# Minibinder edits against PhaE

The target is the poly(3-hydroxyalkanoate) polymerase subunit PhaE from Anaerolineae.

Target sequence: MPNQDPKTDPFANMIQFYENWSKTWAQAMSDAASSKTFVETMGKQMETNMESLALARKQFNEIMEQALQQMSLPTRAEVTSLADRLTRVEMKLDDLDAKMDEMLDLLKKSK

Starting binder: SSIVDLMEKDVEILQKMAKDDPDIQARLEEARKELERLRGKDDEEARLDLMSIMLTLMMIMIEIVSQ

Computed backbone of the complex, before any changes:
């Protein structure tokens, strides 16, 4: 396992962000006066941590480039399987992008 | 995994806090079903699906805090 640093693993990075988010939200719910502070603070943290999705897309692209380099003589079935997997992953990444944009809009409107 | 356990705990808390919001309840129930499906899976698509649920729960947390 060459690297388990959360800054270079987008899934681990997202887990850490979620754990901090959940903890901070629970504290804000126990103190009603801090709900606006939560929205402002987490909005700034979310903008700072938008790199997690970009890193995930970059890592996916690198994995796909490596797989394509290894397919010097692929069968039609292998090409079709890779294309289907590419489509599924790209759709999921696009859905994540859309959710992050919606979340940022919610945080801005709640200010 | 410990992240799925945390997320399931958060779903339960959010369900209690938003009992009177049927849109939030439907989103939380779908998230609960997806977490059960994803338990024990560790491939790339499962990781992306978990990230999507994390964002959904965080959005619901914003919605509840902002009320």
């Amino acid at each position: 396992m060459p690297n388990q640093d959360p800054k270079t693993d987008p899934f681990a990075n997202m887990i850490q962000f979620y754990e901090n988010w959940s903890k901070t939200w629970a504290q804000a719910m126990s103190d009603a006066a801090s709900s606006k502070t939560f929205v402002e603070t987490m909005g700034k943290q979310m903008e700072t941590n938008m790199e997690s999705l970009a890193l995930a897309r970059k890592q996916f692209n690198e994995i796909m480039e490596q797989a394509l380099q290894q397919m010097s003589l692929p069968t039609r079935a292998e090409v079709t399987s890779l294309a289907d997997r590419l489509t599924r992953v790209e759709m999921k990444l696009d859905d994540l992008d859309a959710k992050m944009d919606e979340m940022l809009d919610l945080l801005k409107k709640s200010k | 995994s410990s992240i799925v356990d945390l997320m399931e705990k958060d779903v339960e808390i959010l369900q209690k806090m938003a009992k009177d919001d049927p849109d939030i309840q439907a989103r939380l129930e779908e998230a609960r079903k997806e977490l059960e499906r994803l338990r024990g899976k560790d491939d790339e698509e499962a990781r992306l699906d978990l990230m999507s649920i994390m964002l959904t729960l965080m959005m619901i947390m914003i919605e509840i805090v902002s009320q």

No binder here has been made or assayed; all structures and binding effects are predictions.

## 1. Met54 to Arg

This mutant is predicted to bind much more weakly than the starting design, which remains the incumbent. Met54, in the binder's third helix, rests against target Met14, Ile15 and Tyr18. Arginine yields no reliable pose, probably because this hydrophobic patch cannot accommodate a charge.

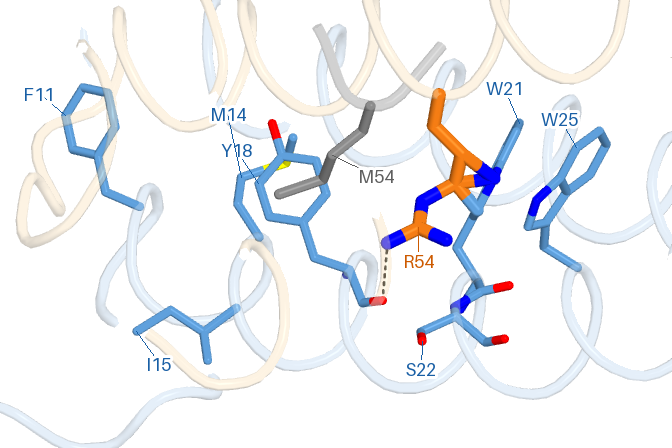
Met54 to Arg near target Met14, Ile15 and Tyr18, with the old side chain gray, the new one orange and target residues blue. Throughout, dashed lines are the polar contacts of just the one model drawn; the text follows the consensus of the predictions, so the two can differ.

## 2. Met61 to Arg

The Arg61 mutant's estimated affinity is higher, and it becomes the incumbent. Met61, further along helix 3, touches target Ser22 and Trp25 and makes a backbone hydrogen bond with the latter. Arginine keeps only the packing against Trp25, which binder Ile13, Leu14 and Met17 now leave. The contacts do not explain the gain, though arginine can stack favorably on an indole ring.

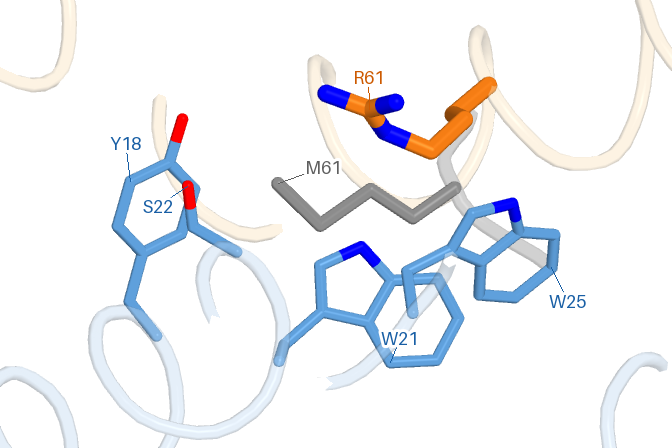
Met61 to Arg near target Ser22 and Trp25.

## 3. Leu6 to Arg, Met58 to Leu, Val65 to Ala

With these edits, predicted binding holds about steady, and the incumbent stays. In helix 1, Leu6 lies against target Tyr18 and Glu19, whereas arginine only grazes Tyr18 and Ser22. Leu58 keeps methionine's target partners, Phe17, Tyr18, Trp21 and Met103, and Ala65 retains target Trp25 while adding Met29. The individual effects may be small or may cancel.

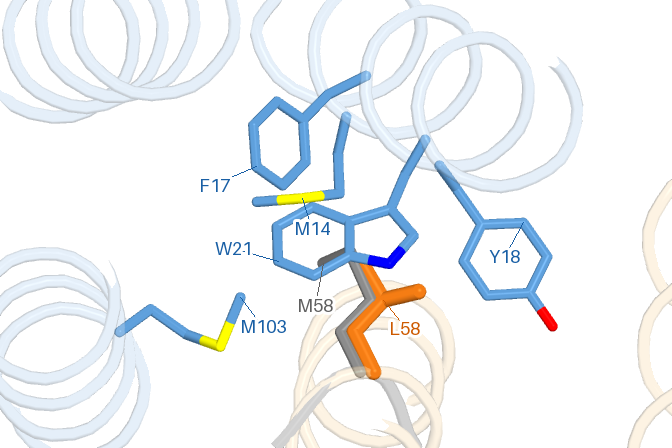
Met58 to Leu among target Phe17, Tyr18, Trp21 and Met103.

## 4. Asp49 to Glu, Leu55 to Phe, Met58 to Phe

Predicted binding falls sharply, and the edits are dropped. In the incumbent, Asp49 forms a salt bridge with target Lys92, while Leu55 and Met58 occupy a largely hydrophobic surface including target Met14, Trp21 and Met100. The mutant has no dependable pose. The added rings may overfill this surface, but no single edit can be blamed.

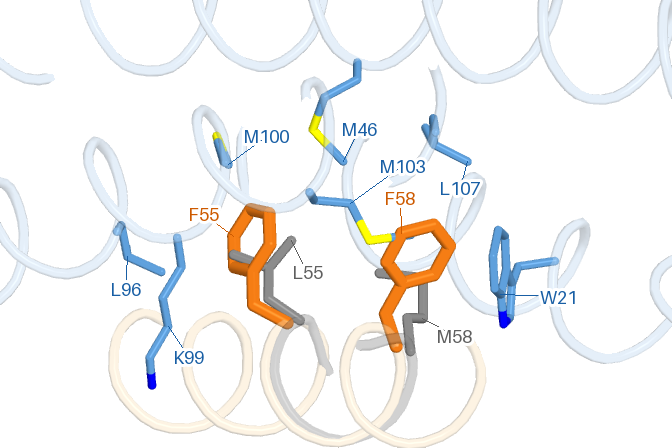
Leu55 to Phe and Met58 to Phe, laid onto the earlier pose near target Trp21, Met100 and Met103.

## 5. Met54 to Phe

This mutant is computed to bind far more weakly than the incumbent. The ring keeps target Met14 and Tyr18 but exchanges Ile15 for Phe17. Binder Leu57 leaves target Tyr18, and binder Asp10 loses its hydrogen bond to target Ser22. Hydrophobicity alone seems insufficient here; methionine's slim, flexible shape may matter too.

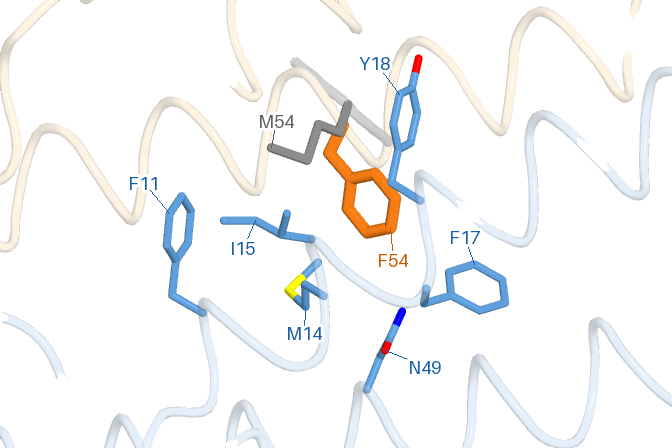
Met54 to Phe among target Met14, Ile15, Phe17 and Tyr18.

## 6. Asp49 to Tyr

The Tyr49 mutant's estimated affinity is far below the incumbent's. The salt bridge to target Lys92 gives way to packing against target Glu78 and Leu82 and a hydrogen bond to the Glu78 backbone. The pose shifts, and binder Glu45 loses its bridge to target Arg88 and approaches the like-charged target Glu78. Poorer charge matching plausibly outweighs the new contacts.

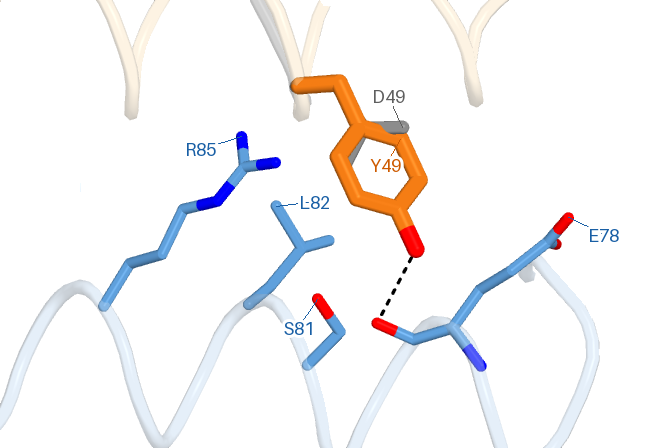
Asp49 to Tyr near target Glu78 and Leu82, with the old binder laid onto the new pose.

## 7. Arg61 to Ile

Introducing isoleucine loosens predicted binding, so Arg61 stays. Isoleucine keeps target Trp25 and adds Trp21, but binder Ile62 loses Trp21. Since arginine outperforms both methionine and isoleucine, this position may prefer a long cationic side chain to a purely hydrophobic one.

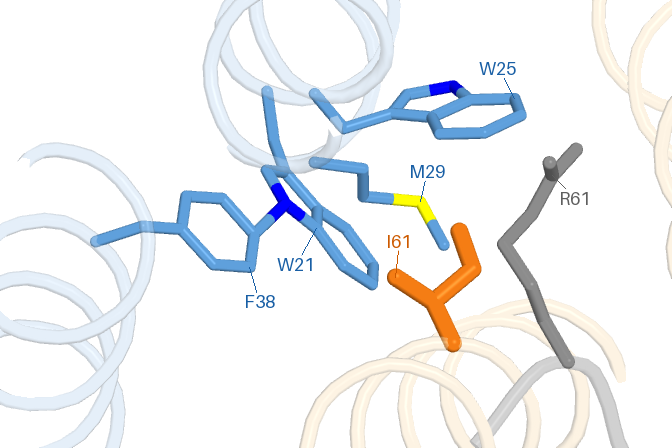
Arg61 to Ile near target Trp21 and Trp25.

## 8. Met7 to Phe

Predicted binding goes down relative to the incumbent. Either side chain at this helix 1 position meets target Tyr18. With phenylalanine, binder Leu50 leaves target Phe11, binder Leu48 reaches it, and binder Asp10 loses its hydrogen bond to target Ser22. The ring may disturb its neighbors without finding a new partner.

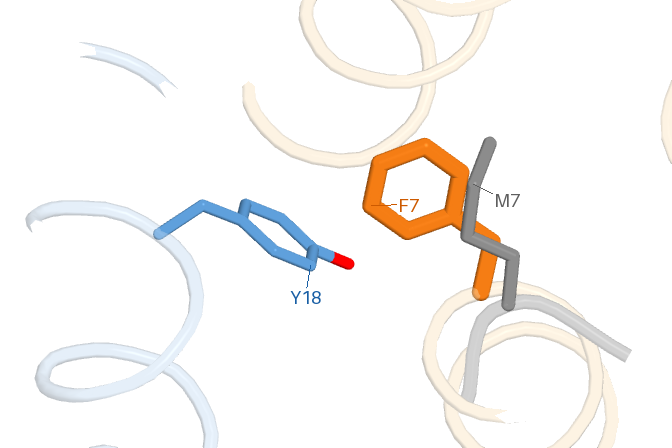
Met7 to Phe beside target Tyr18.

## 9. Arg47 to Leu

This mutant is expected to bind more weakly than the incumbent. Both residues, early in helix 3, lie against target Phe11, so the contacts leave the loss unexplained. Arginine's reach or its attraction to an aromatic ring may contribute.

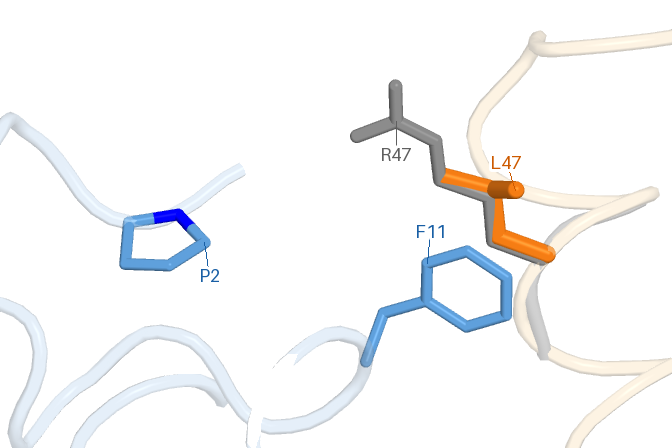
Arg47 to Leu near target Pro2 and Phe11.

## 10. Met54 to Gly

The Gly54 mutant's estimated affinity is lower than the incumbent's. Glycine gives up target Met14 and Ile15, scarcely reaches Tyr18, and generally destabilizes helices. The penalty is smaller than with arginine or phenylalanine, suggesting that a gap here is tolerated better than a misfit.

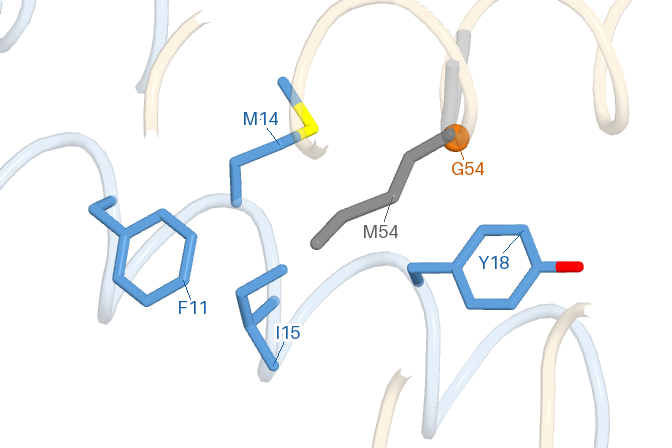
Met54 to Gly near target Met14, Ile15 and Tyr18.

## 11. Leu48 to Ala

Introducing alanine greatly loosens predicted binding, and Leu48 stays. Leucine lies against target Lys92, Leu93 and Leu96, whereas alanine reaches only Lys92. Lost hydrophobic packing is the likely cost.

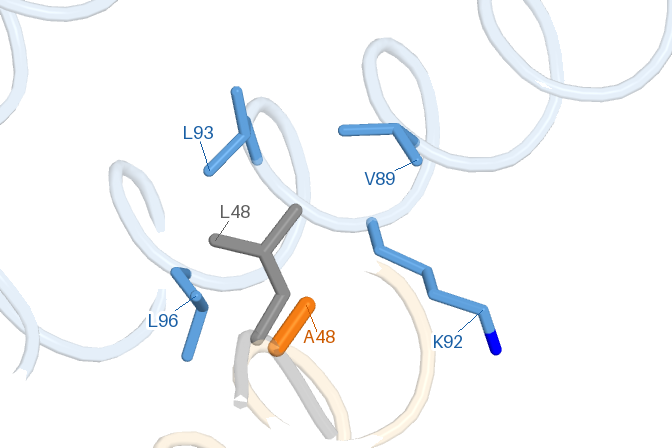
Leu48 to Ala near target Lys92, Leu93 and Leu96.

## 12. Leu48 to Trp

Predicted binding drops far below the incumbent's. Tryptophan keeps leucine's partners and adds target Pro10 and Leu53, so lost contacts cannot account for the result. Together with the alanine mutant, this suggests a site suited to a medium-sized side chain.

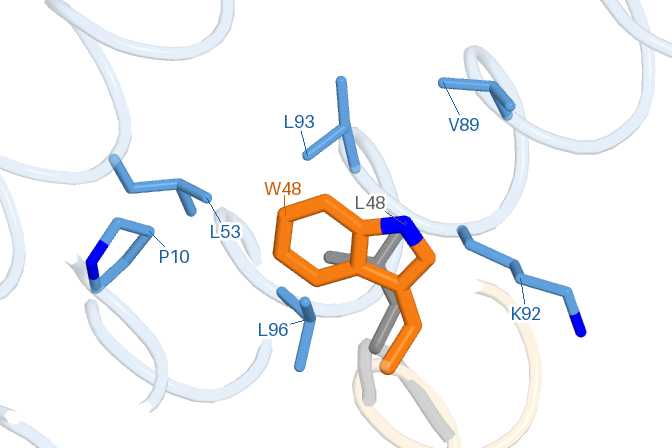
Leu48 to Trp among target Pro10, Leu53, Lys92, Leu93 and Leu96.

## 13. Leu6 to Arg, Leu57 to Asn, Val65 to Ala

This mutant is predicted to bind more strongly and becomes the incumbent, with all its edits retained. Asn57 preserves leucine's packing against target Tyr18 and adds a hydrogen bond to it. Arg6 has no persistent partner, and Ala65 only brushes target Trp25. Elsewhere, binder Glu44 gains a salt bridge to target Arg85. The other two edits also appear in mutant 3, making Asn57 a plausible contributor, but no mutant isolates it.

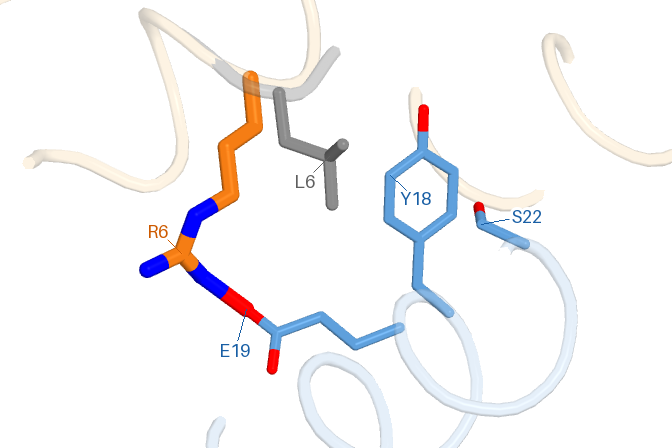
Leu6 to Arg near target Tyr18, Glu19 and Ser22.

## 14. Met58 to Leu

The Leu58 mutant's estimated affinity is higher, making it the incumbent. Leucine keeps target Phe17, Tyr18 and Trp21 and exchanges Met103 for Leu96 as the pose shifts. Binder Arg6 now meets target Glu19, and binder Glu45 hydrogen-bonds to target Ser81, although the Glu44 bridge is lost. Leucine's compact shape may suit this aromatic cluster. The same edit brings no net gain in mutant 3, so its benefit may depend on context.

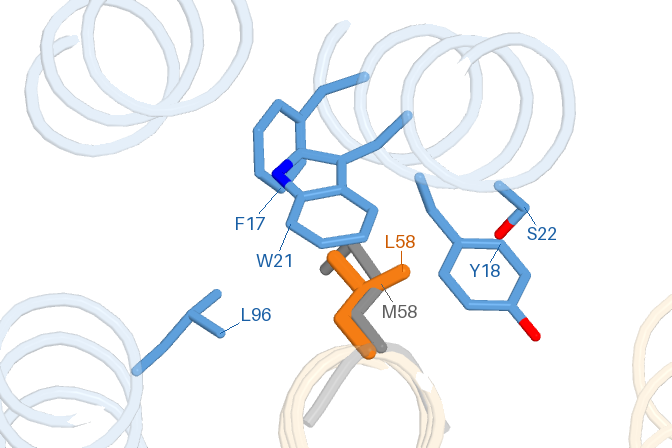
Met58 to Leu near target Phe17, Tyr18, Trp21 and Leu96, with the old binder laid onto the new pose.

## 15. Ser52 to Phe

Introducing phenylalanine loosens predicted binding greatly, so Ser52 stays. Serine sits against target Lys92 midway along helix 3, while the ring meets target Asp95, Leu96 and Lys99. The pose shifts, moving binder Glu45 from target Ser81 and Arg85 to Arg88 and Lys92. The added bulk probably forces a less favorable alignment.

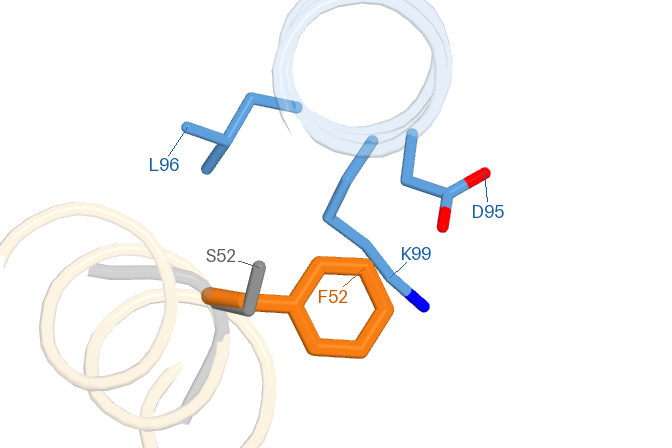
Ser52 to Phe near target Asp95, Leu96 and Lys99, with the old binder laid onto the new pose.

## 16. Glu45 to Arg

Predicted binding stays about level, and the incumbent is kept. Arginine still rests against target Arg85 but forfeits glutamate's salt bridge to it and the hydrogen bond to target Ser81. These polar contacts apparently add little, perhaps because water competes for them.

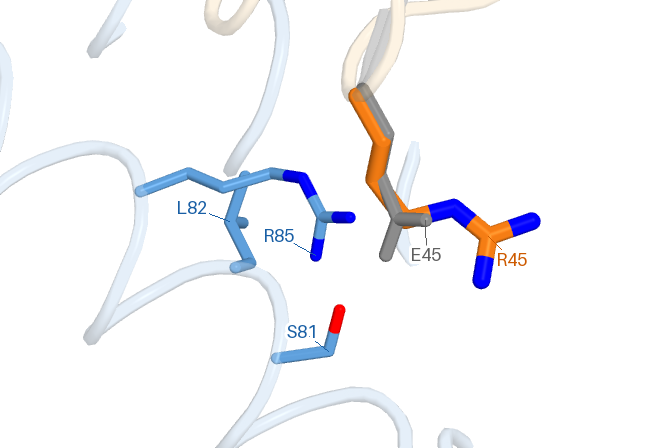
Glu45 to Arg near target Ser81 and Arg85.

## 17. Arg6 to Gly, Met7 to Glu, Glu63 to Gln

This mutant is computed to bind much more weakly than the incumbent and adopts a different pose. The salt bridges from Arg6 to target Glu19 and from Glu63 to target Lys99 disappear. Glu7 gives up methionine's packing against target Tyr18 and only skims Ser22. Any of these losses could contribute.

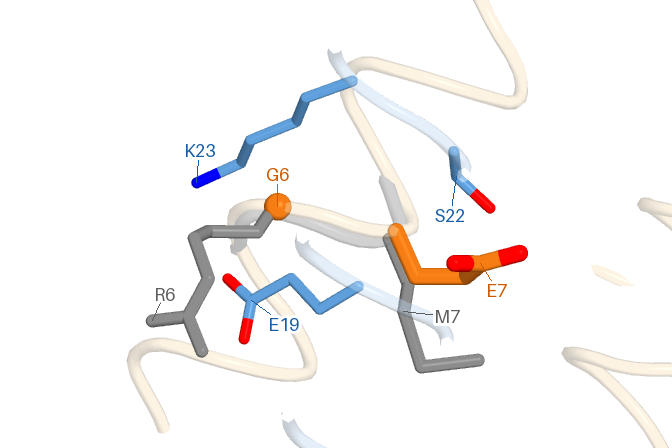
Arg6 to Gly and Met7 to Glu near target Glu19, Ser22 and Lys23, with the old binder laid onto the new pose.

## Final design

Mutant 14 is the best overall, with a confidently modelled interface and far stronger predicted binding than the start. It carries Leu6 to Arg, Leu57 to Asn, Met58 to Leu, Met61 to Arg and Val65 to Ala.

Final binder: SSIVDRMEKDVEILQKMAKDDPDIQARLEEARKELERLRGKDDEEARLDLMSIMLTNLMIRIEIASQ

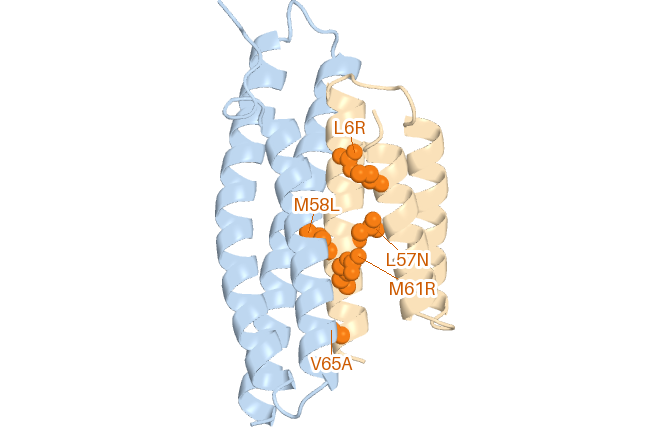
The final complex, with the target pale blue, the binder pale orange and side chains that differ from the start as orange spheres.

## What the predictions favor

Binder helix 3 carries most of the interface, and the predictions favor medium-sized hydrophobic side chains along it. Leu48 ends up against target Arg85, Leu86 and Val89, Met54 against Phe11, Ile15 and Tyr18, and Leu58 against Phe17, Tyr18, Trp21 and Leu96.

Arginine is favored at binder positions 47 and 61, beside target Phe11 and Trp25. Binder Met7 and Asn57 both engage target Tyr18, although the asparagine is supported only in combination. Near the target's basic stretch from Arg85 to Lys92, the predictions favor an acidic Asp49 and a small Ser52, while position 45 tolerates either charge.

The main thing to avoid is aromatic bulk: single aromatic edits at binder positions 7, 48, 49, 52 and 54 all weaken predicted binding. The predictions also disfavor arginine at 54 and trimming the side chains at 48 or 54.